A nanobody against a bacterial DUF4242 domain-containing protein

The surface that the nanobody covered on this bacterial DUF4242 domain-containing protein was made mostly of loops and helices, and was largely nonpolar apart from a few residues such as an asparagine and a lysine.

Target sequence: MHRYMVVRTFPAGALAGLDAAGKKAVNKCNSTHNVKWVYSYANADKTKTFCIYEGPNEQAIRDAAASNKIPVDDIIEIPVVLKPK

Starting nanobody: EVQLLESGGGLVQPGGSLRLSCAASGRTSSIDAMGWFRQAPGKGREFVATISLSDGSTYYGDSVKGRFTISRDNSKNTAYLQMNSLRAEDTAVYYCAAIENPPHPGFFVFGYDYWGQGTQVTVSS

The predicted pose of the binder on its target:
């Protein structure tokens, strides 16, 4: 399992429908690809997101995004953790 | 494949109404939802409304909630956007979009597979 950051761009308001049920559906879909959504950061209007995933390889991350119909601007493997201490 | 054709755009005064239509053609049996997006000059695309073609559930962007109504006619493979109480800030190109097999009904707001070419709506006095 490897860690990836996925960069995404959305129309304004597009994430308004992402409720608890929608997140559950995303997690279920990701699990069929052996992909785990860890957390995401977004800008204030949620038009740009930086999503952290664990998965077996980059292709699995792309396949999970395609199955969820979520846009992908870039996928970057981020195996190194830099801590302030 | 699926082709989407918007119509009904035009010039209208503030407070007025317009009804947009989006006719789907081609392999339309695979479409599970249809929606509308808009793009004003110099701005990014904005979600407007979506409707599930299977159960009729609707979702609206906050800026149009209460003023716009999305509806459908499955026999004509057509979605409609009734726009009431129009304001200058509603001026935009309106795009119809369609999605196949959304992962969840609440997911109808992004991930659209097919797009129309757009119809201009202009609200000015």
């Amino acid at each position: 399992m490897h860690r990836y950051m996925v960069v995404r761009t959305f129309p304004a308001g597009a994430l308004a429908g992402l409720d608890a049920a929608g997140k559950k559906a995303v997690n279920k879909c990701n699990s069929t690809h052996n992909v785990k959504w860890v957390y995401s950061y977004a800008n204030a209007d949620k038009t740009k997101t930086f999503c952290i995933y664990e998965g077996p390889n980059e292709q699995a991350i792309r396949d999970a995004a395609a199955s969820n119909k979520i846009p992908v601007d870039d996928i970057i493997e981020i195996p190194v953790v830099l801590k302030p201490k | 494949e699926v082709q989407l054709l918007e119509s009904g755009g035009g010039l209208v005064q503030p407070g007025g109404s317009l009804r947009l239509s989006c006719a789907a053609s081609g392999r339309t049996s695979s479409i599970d939802a249809m929606g509308w997006f808009r793009q004003a000059p110099g701005k990014g695309r904005e979600f407007v409304a979506t409707i599930s073609l299977s159960d009729g559930s609707t979702y609206y962007g906050d800026s149009v909630k209460g003023r716009f109504t999305i509806s459908r006619d499955n026999s004509k493979n057509t979605a409609y956007l009734q726009m009431n109480s129009l304001r200058a800030e509603d001026t935009a190109v309106y795009y119809c979009a369609a999605i196949e097999n959304p992962p969840h009904p609440g997911f109808f707001v992004f991930g659209y597979d097919y797009w129309g070419q757009g119809t201009q709506v202009t609200v000015s006095s």

All structures and binding changes came from a computational model judging predicted interfaces, and none was measured. Numbering is sequential along each chain and follows no antibody scheme.

At the start, the binder's framework residues F37, R45, E46 and F47 lay along target P11 to G13, while its CDR3 loop covered the rest of the site. Each variant was made from the template, the best design up to that point.

The first variant combined F107Y, F110W and G111Y in CDR3. F107 had rested against target V26, N68 and I70, F110 against target F10, A14, L15 and I70, and G111 had grazed target K69. Predicted binding was about unchanged, and the template stayed. Y107 met target G22, W110 kept its partners except A14, and Y111 leaned on target K69, so gains and losses may have cancelled.

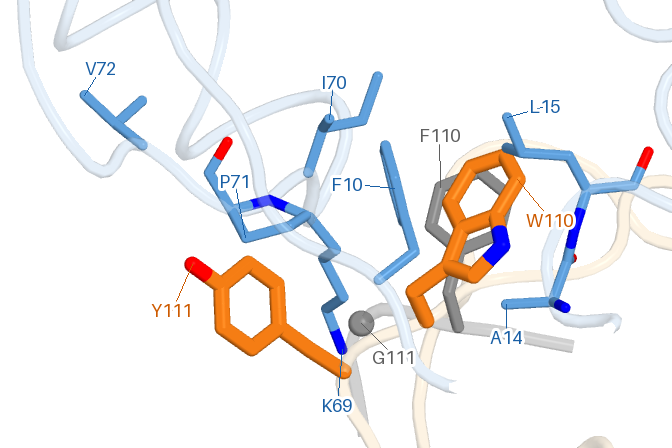
F110W and G111Y near target F10, A14, L15, K69 and I70, with old side chains gray, new ones orange and target residues blue. Only one of the repeated predictions is pictured each time, with dashes for its possible hydrogen bonds; only those that persist from model to model count as bonds in the text.

E100Y, N101F and D113P changed residues facing target K69, which had made a backbone hydrogen bond with E100, a faint contact with N101 and a salt bridge with D113. Predicted binding was reduced. The variant could not be placed reliably, but losing the charge pair was a plausible cause.

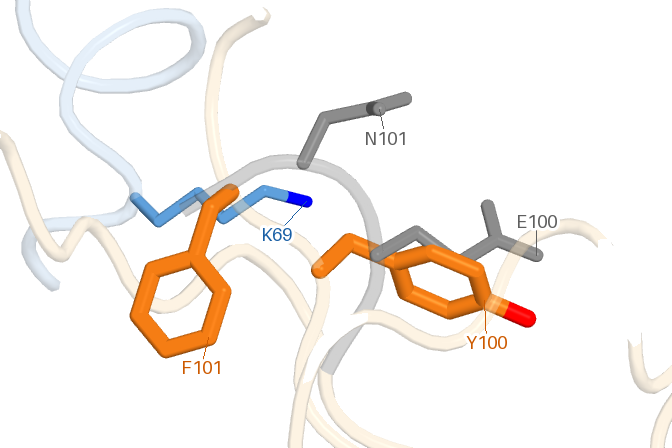
N101F and E100Y, overlaid on the template's pose, beside target K69.

F107V alone removed the ring that had touched target V26, N68 and I70. The model saw little change in binding. Valine only brushed target G17, suggesting that the ring's contacts were dispensable.

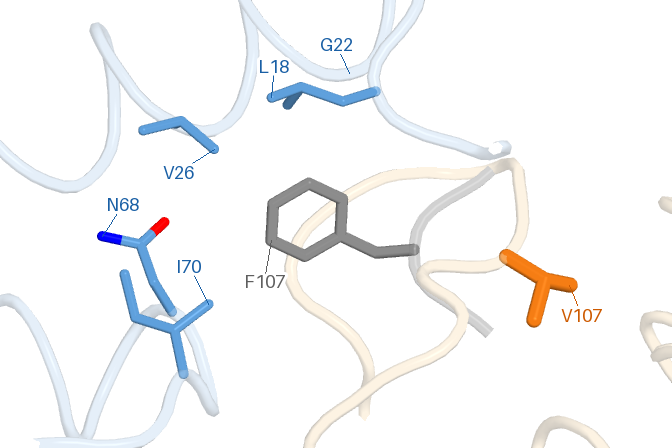
F107V with target L18, G22, V26, N68 and I70.

The next variant carried E100D, P103G and G106T, at residues that had met target K69, N68 and, faintly, G17, respectively. It was less likely to bind, by the model, and its placement was uncertain. Moving backbone flexibility from one loop position to another may have disturbed CDR3.

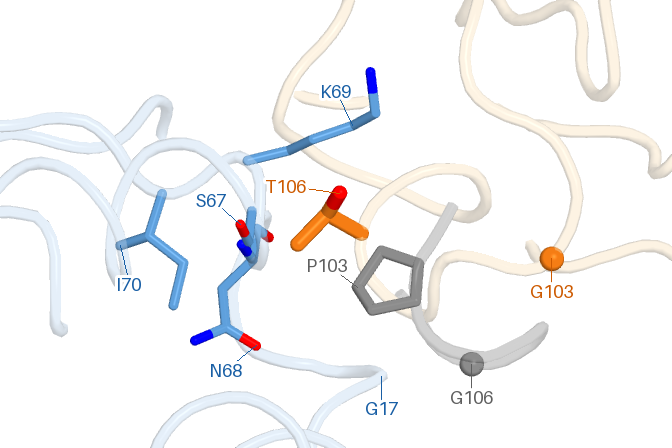
P103G and G106T, overlaid on the template's pose, near target G17 and S67 to I70.

H104N, F110S and G111A altered the histidine against target A25, the phenylalanine among target F10, A14, L15 and I70, and the glycine near target K69. A predicted loss followed, with no dependable structure. A small polar serine probably suited that nonpolar patch poorly, though it was not tested alone.

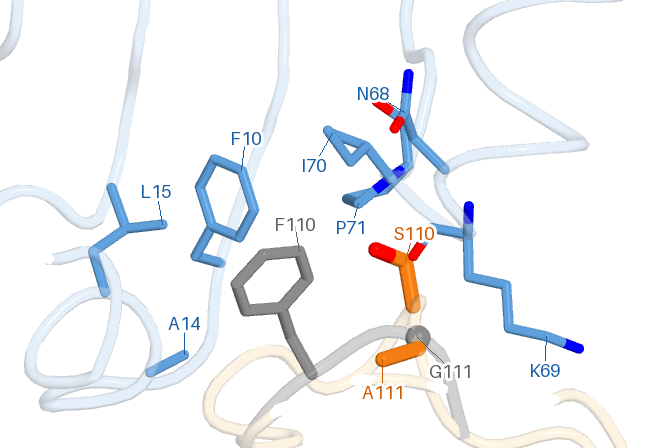
F110S and G111A, overlaid on the template's pose, near target F10, A14, L15, K69 and I70.

P103F, F107V and D113N came together. P103 had touched target N68, F107 target V26, N68 and I70, and D113 had paired with target K69. The set was predicted to weaken binding and left the pose unresolved. Since F107V alone was tolerated, suspicion fell on the lost proline or charge.

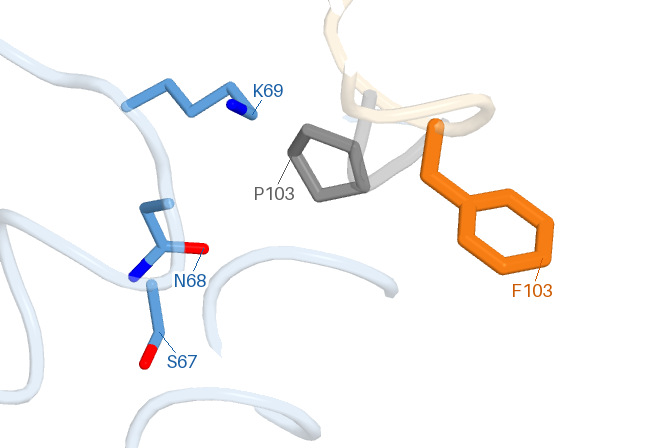
P103F, overlaid on the template's pose, beside target S67, N68 and K69.

I99D, N101L and G111W surrounded target K69, which I99 had contacted closely and the others lightly. Predicted binding fell. No new contacts could be trusted, but adding an acid near the lysine was evidently not enough in this combination.

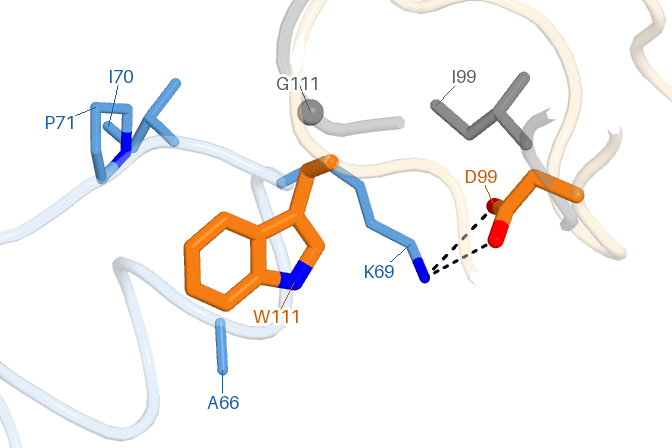
G111W and I99D with target A66, K69, I70 and P71.

F110Y added a hydroxyl to the ring lying against target F10, A14, L15 and I70. Predicted binding stayed about level. Tyrosine only skimmed target F10, K69 and I70, and the contacts did not explain why this looser fit was tolerated.

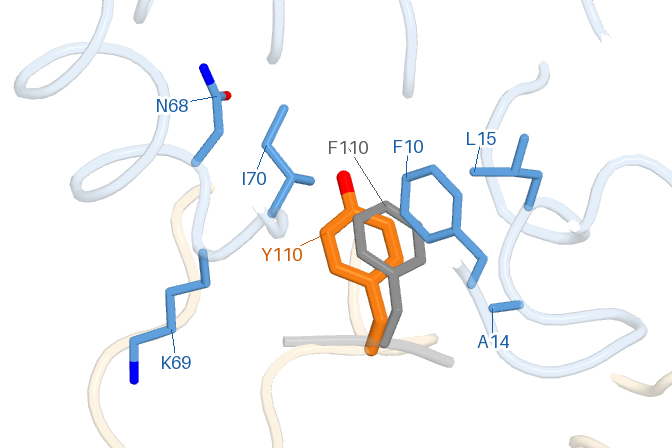
F110Y with target F10, A14, L15, K69 and I70.

F110I put a branched aliphatic side chain on the same patch, with no clear predicted gain or loss. Isoleucine touched target F10, A14, I70 and P71, so nonpolar bulk seemed able to stand in for the ring.

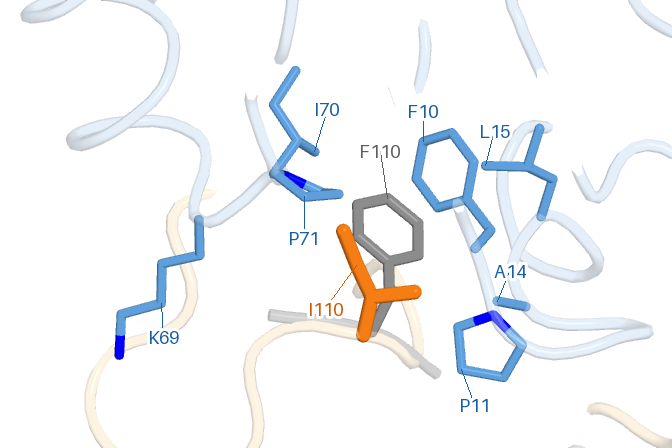
F110I with target F10, A14, L15, I70 and P71.

F110L replaced that phenylalanine with leucine. This variant was about as likely to bind as the template, by the model. Leucine retained only target I70, suggesting that exact fit mattered little here in this template.

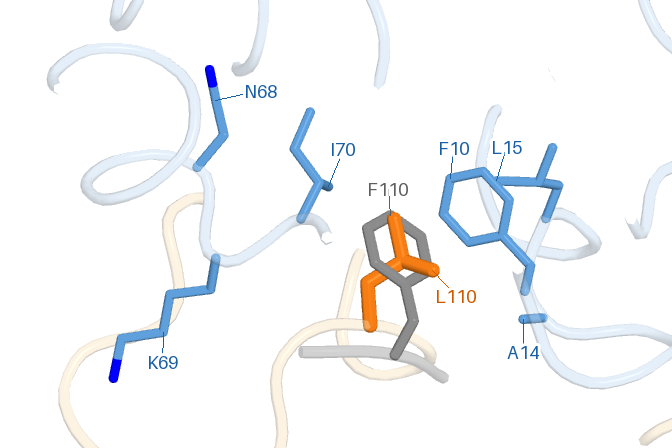
F110L with target F10, A14, L15 and I70.

P103E, H104Y and F107D changed residues that had together covered target A25, V26, N68 and I70. Predicted binding was reduced, and no reliable arrangement emerged. Bringing acids onto a largely uncharged surface may have carried a desolvation cost.

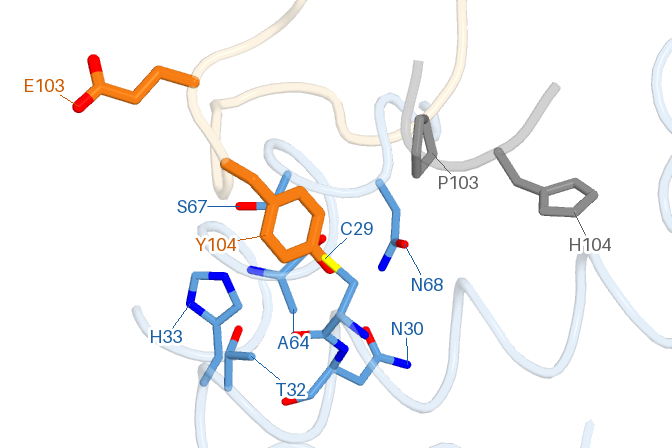
H104Y and P103E, overlaid on the template's pose, near target C29, H33, S67 and N68.

V109L, still on the starting design, lengthened a CDR3 side chain that had touched target A14. Predicted binding improved, and the variant became the template. Leucine kept A14 and reached target G17, although binder F47 lost its contact with target G13. The longer side chain probably covered these small loop residues better.

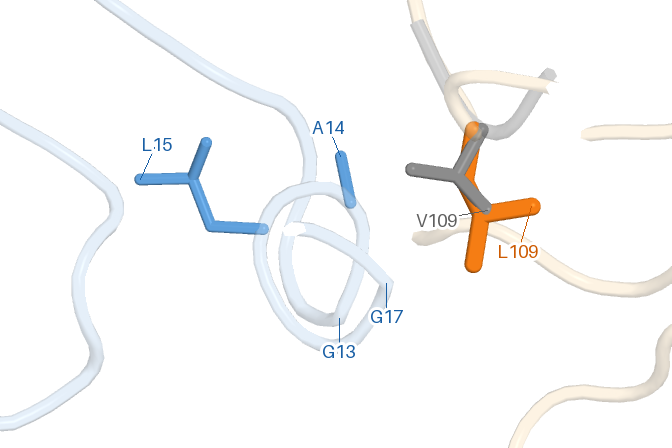
V109L with target G13, A14, L15 and G17.

Y59I in CDR2 was then combined with I99L and F107V. I99 had lain against target K69, while Y59 and, in this template, F107 had no persistent partner. The result was a predicted gain, and all three mutations were carried forward. V107 formed a hydrogen bond between its backbone and that of target L18 and nestled against target L18 and G22. I59 grazed target A16 and G17, L99 lost steady contact, and binder F110 reached target P71. Valine may have let the backbones approach, but F107V had been neutral earlier, so any benefit probably depended on the other mutations.

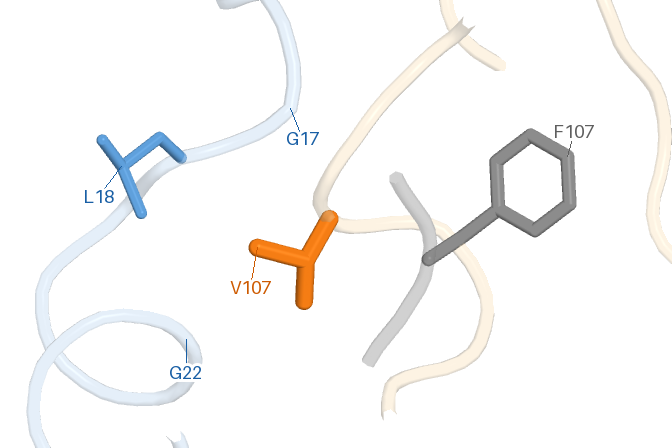
F107V, with the old binder overlaid on the new pose, near target G17, L18 and G22.

Another variant introduced N101D, G106Q and G111P. Of the old residues, only G106 had a contact in this template, a slight one with target G17. Predicted binding was essentially unchanged, and the template was kept. P111 met target I70, D101 brushed target K69, Q106 had no lasting partner, and binder F108 gained target F10. Binder L109 lost target A16 and F110 lost target A14 and I70, perhaps offsetting the additions.

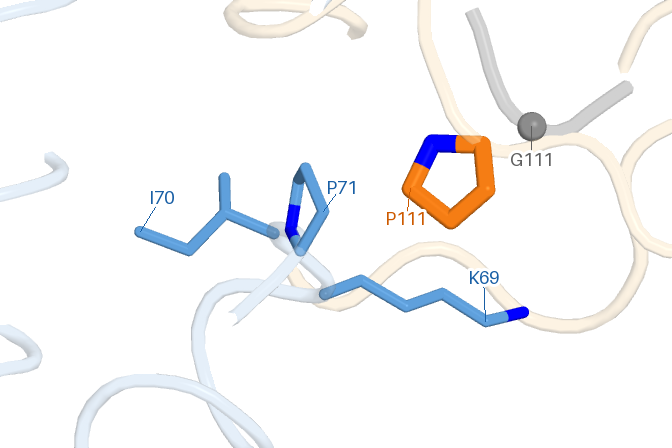
G111P with target K69, I70 and P71.

G106Q and G111P were next joined by P102A, at a proline with no steady target contact. Predicted binding improved greatly, making this the template. P111 again met target I70, Q106 grazed target G17, and binder L99 settled against target K69, while L109 and F110 shed the same contacts as before. A102 had no regular partner. The difference from the preceding variant lay in having A102 and keeping N101, so the gain may have come through loop shape; contacts alone did not explain its size.

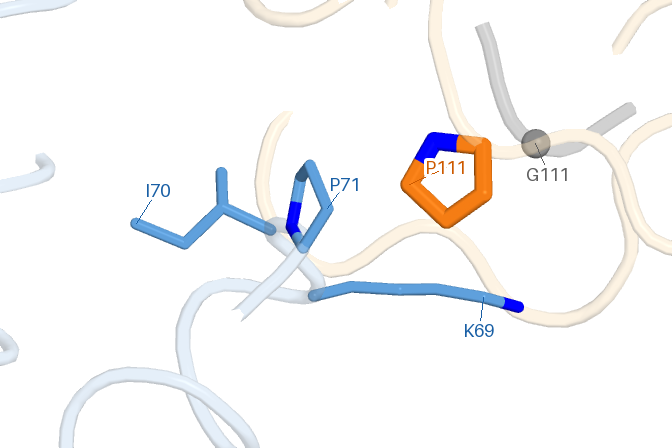
G111P beside target K69, I70 and P71.

L99F, P103L and F110M followed. L99 had touched target K69, P103 target N68 and K69, and F110 by now target F10 and P11. The predicted loss was large, and the binder could not be positioned with confidence. Crowding near the lysine or loss of the proline's constraint could have contributed.

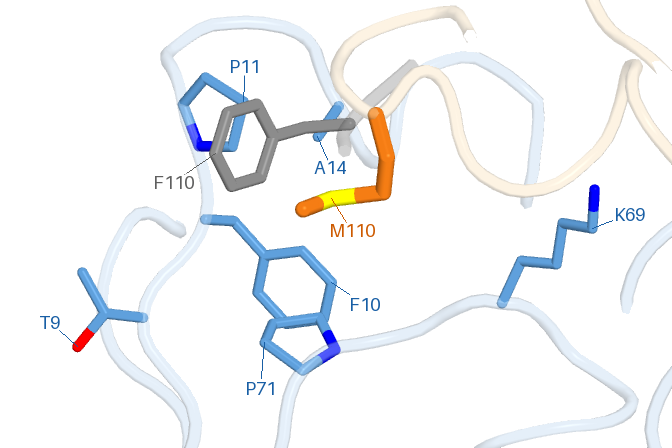
F110M with target F10, P11, A14, K69 and P71.

I59L, F110L and D113E altered a light contact with target A16 and G17, the ring against target F10 and P11, and the salt bridge to target K69. Predicted binding dropped sharply, without a trustworthy pose. Glutamate's extra length may have spoiled the bridge, or the earlier tolerance of F110L may not have extended to this template.

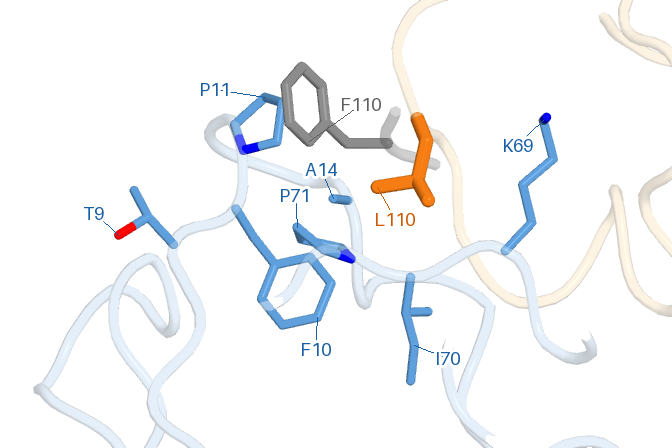
F110L with target F10, P11, A14, K69 and I70.

V107T, F108Y and L109I changed consecutive residues. V107 and L109 had made backbone hydrogen bonds with target L18 and A14, respectively, and F108 had sat among target L15, L18, V26 and I70. The variant was far less likely to bind, by the model, and its contacts were uncertain. Hydroxyls may have been costly in this nonpolar site, and branching nearer the backbone at 109 may have strained the pairing.

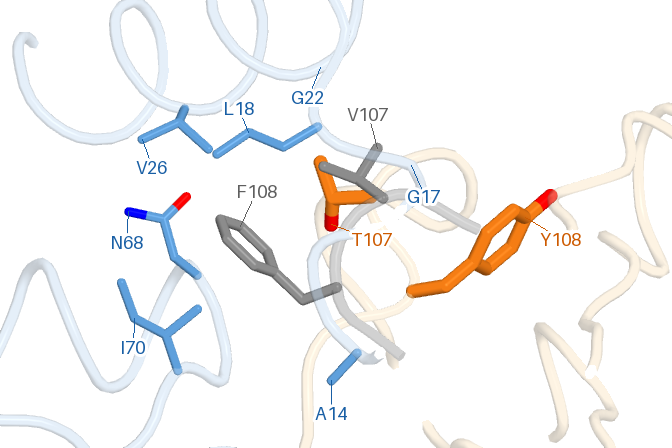
F108Y and V107T with target A14, L18, G22, V26 and I70.

The best design overall carried Y59I, I99L, P102A, G106Q, F107V, V109L and G111P. Its predicted binding was much improved over the start, and its interface was modelled with confidence.

Final nanobody: EVQLLESGGGLVQPGGSLRLSCAASGRTSSIDAMGWFRQAPGKGREFVATISLSDGSTIYGDSVKGRFTISRDNSKNTAYLQMNSLRAEDTAVYYCAALENAPHPQVFLFPYDYWGQGTQVTVSS

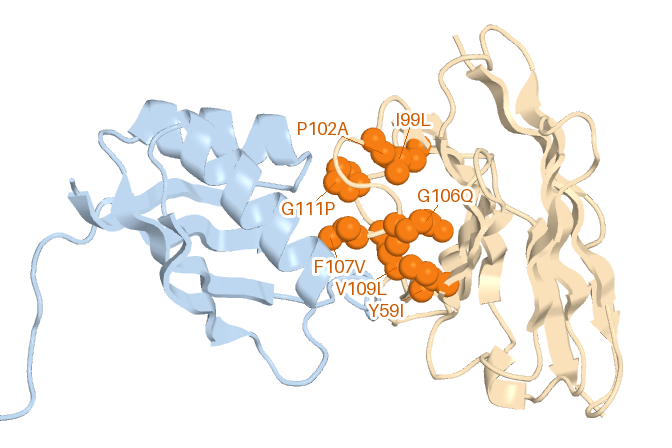
The final complex, with the target pale blue, the binder pale orange and side chains that differ from the start as orange spheres.

The predictions favored a binder that paired with the target's loop backbone and covered the adjoining nonpolar surface. Framework R45 and F47, never varied, hydrogen-bonded to target A12, while binder V107 and L109 paired with target L18 and A14. The preferred CDR3 stretch was hydrophobic: valine at 107, phenylalanine at 108 among target L15, L18, V26 and I70, leucine at 109, a sizeable nonpolar residue at 110 against target F10, and proline at 111 against target I70. Only V109L was shown to give a predicted gain alone. Around target N68 and K69, the favored binder offered an aliphatic residue at 99 and retained E100, P103, H104 and the salt-bridging D113.

The predictions disfavored every variant that replaced binder P103, H104 or D113, as well as those that put serine at 110, aspartate at 99 or 107, or hydroxyls at both 107 and 108. Those mutations always came in combination, so each was a risk to avoid rather than an established cause of a predicted loss.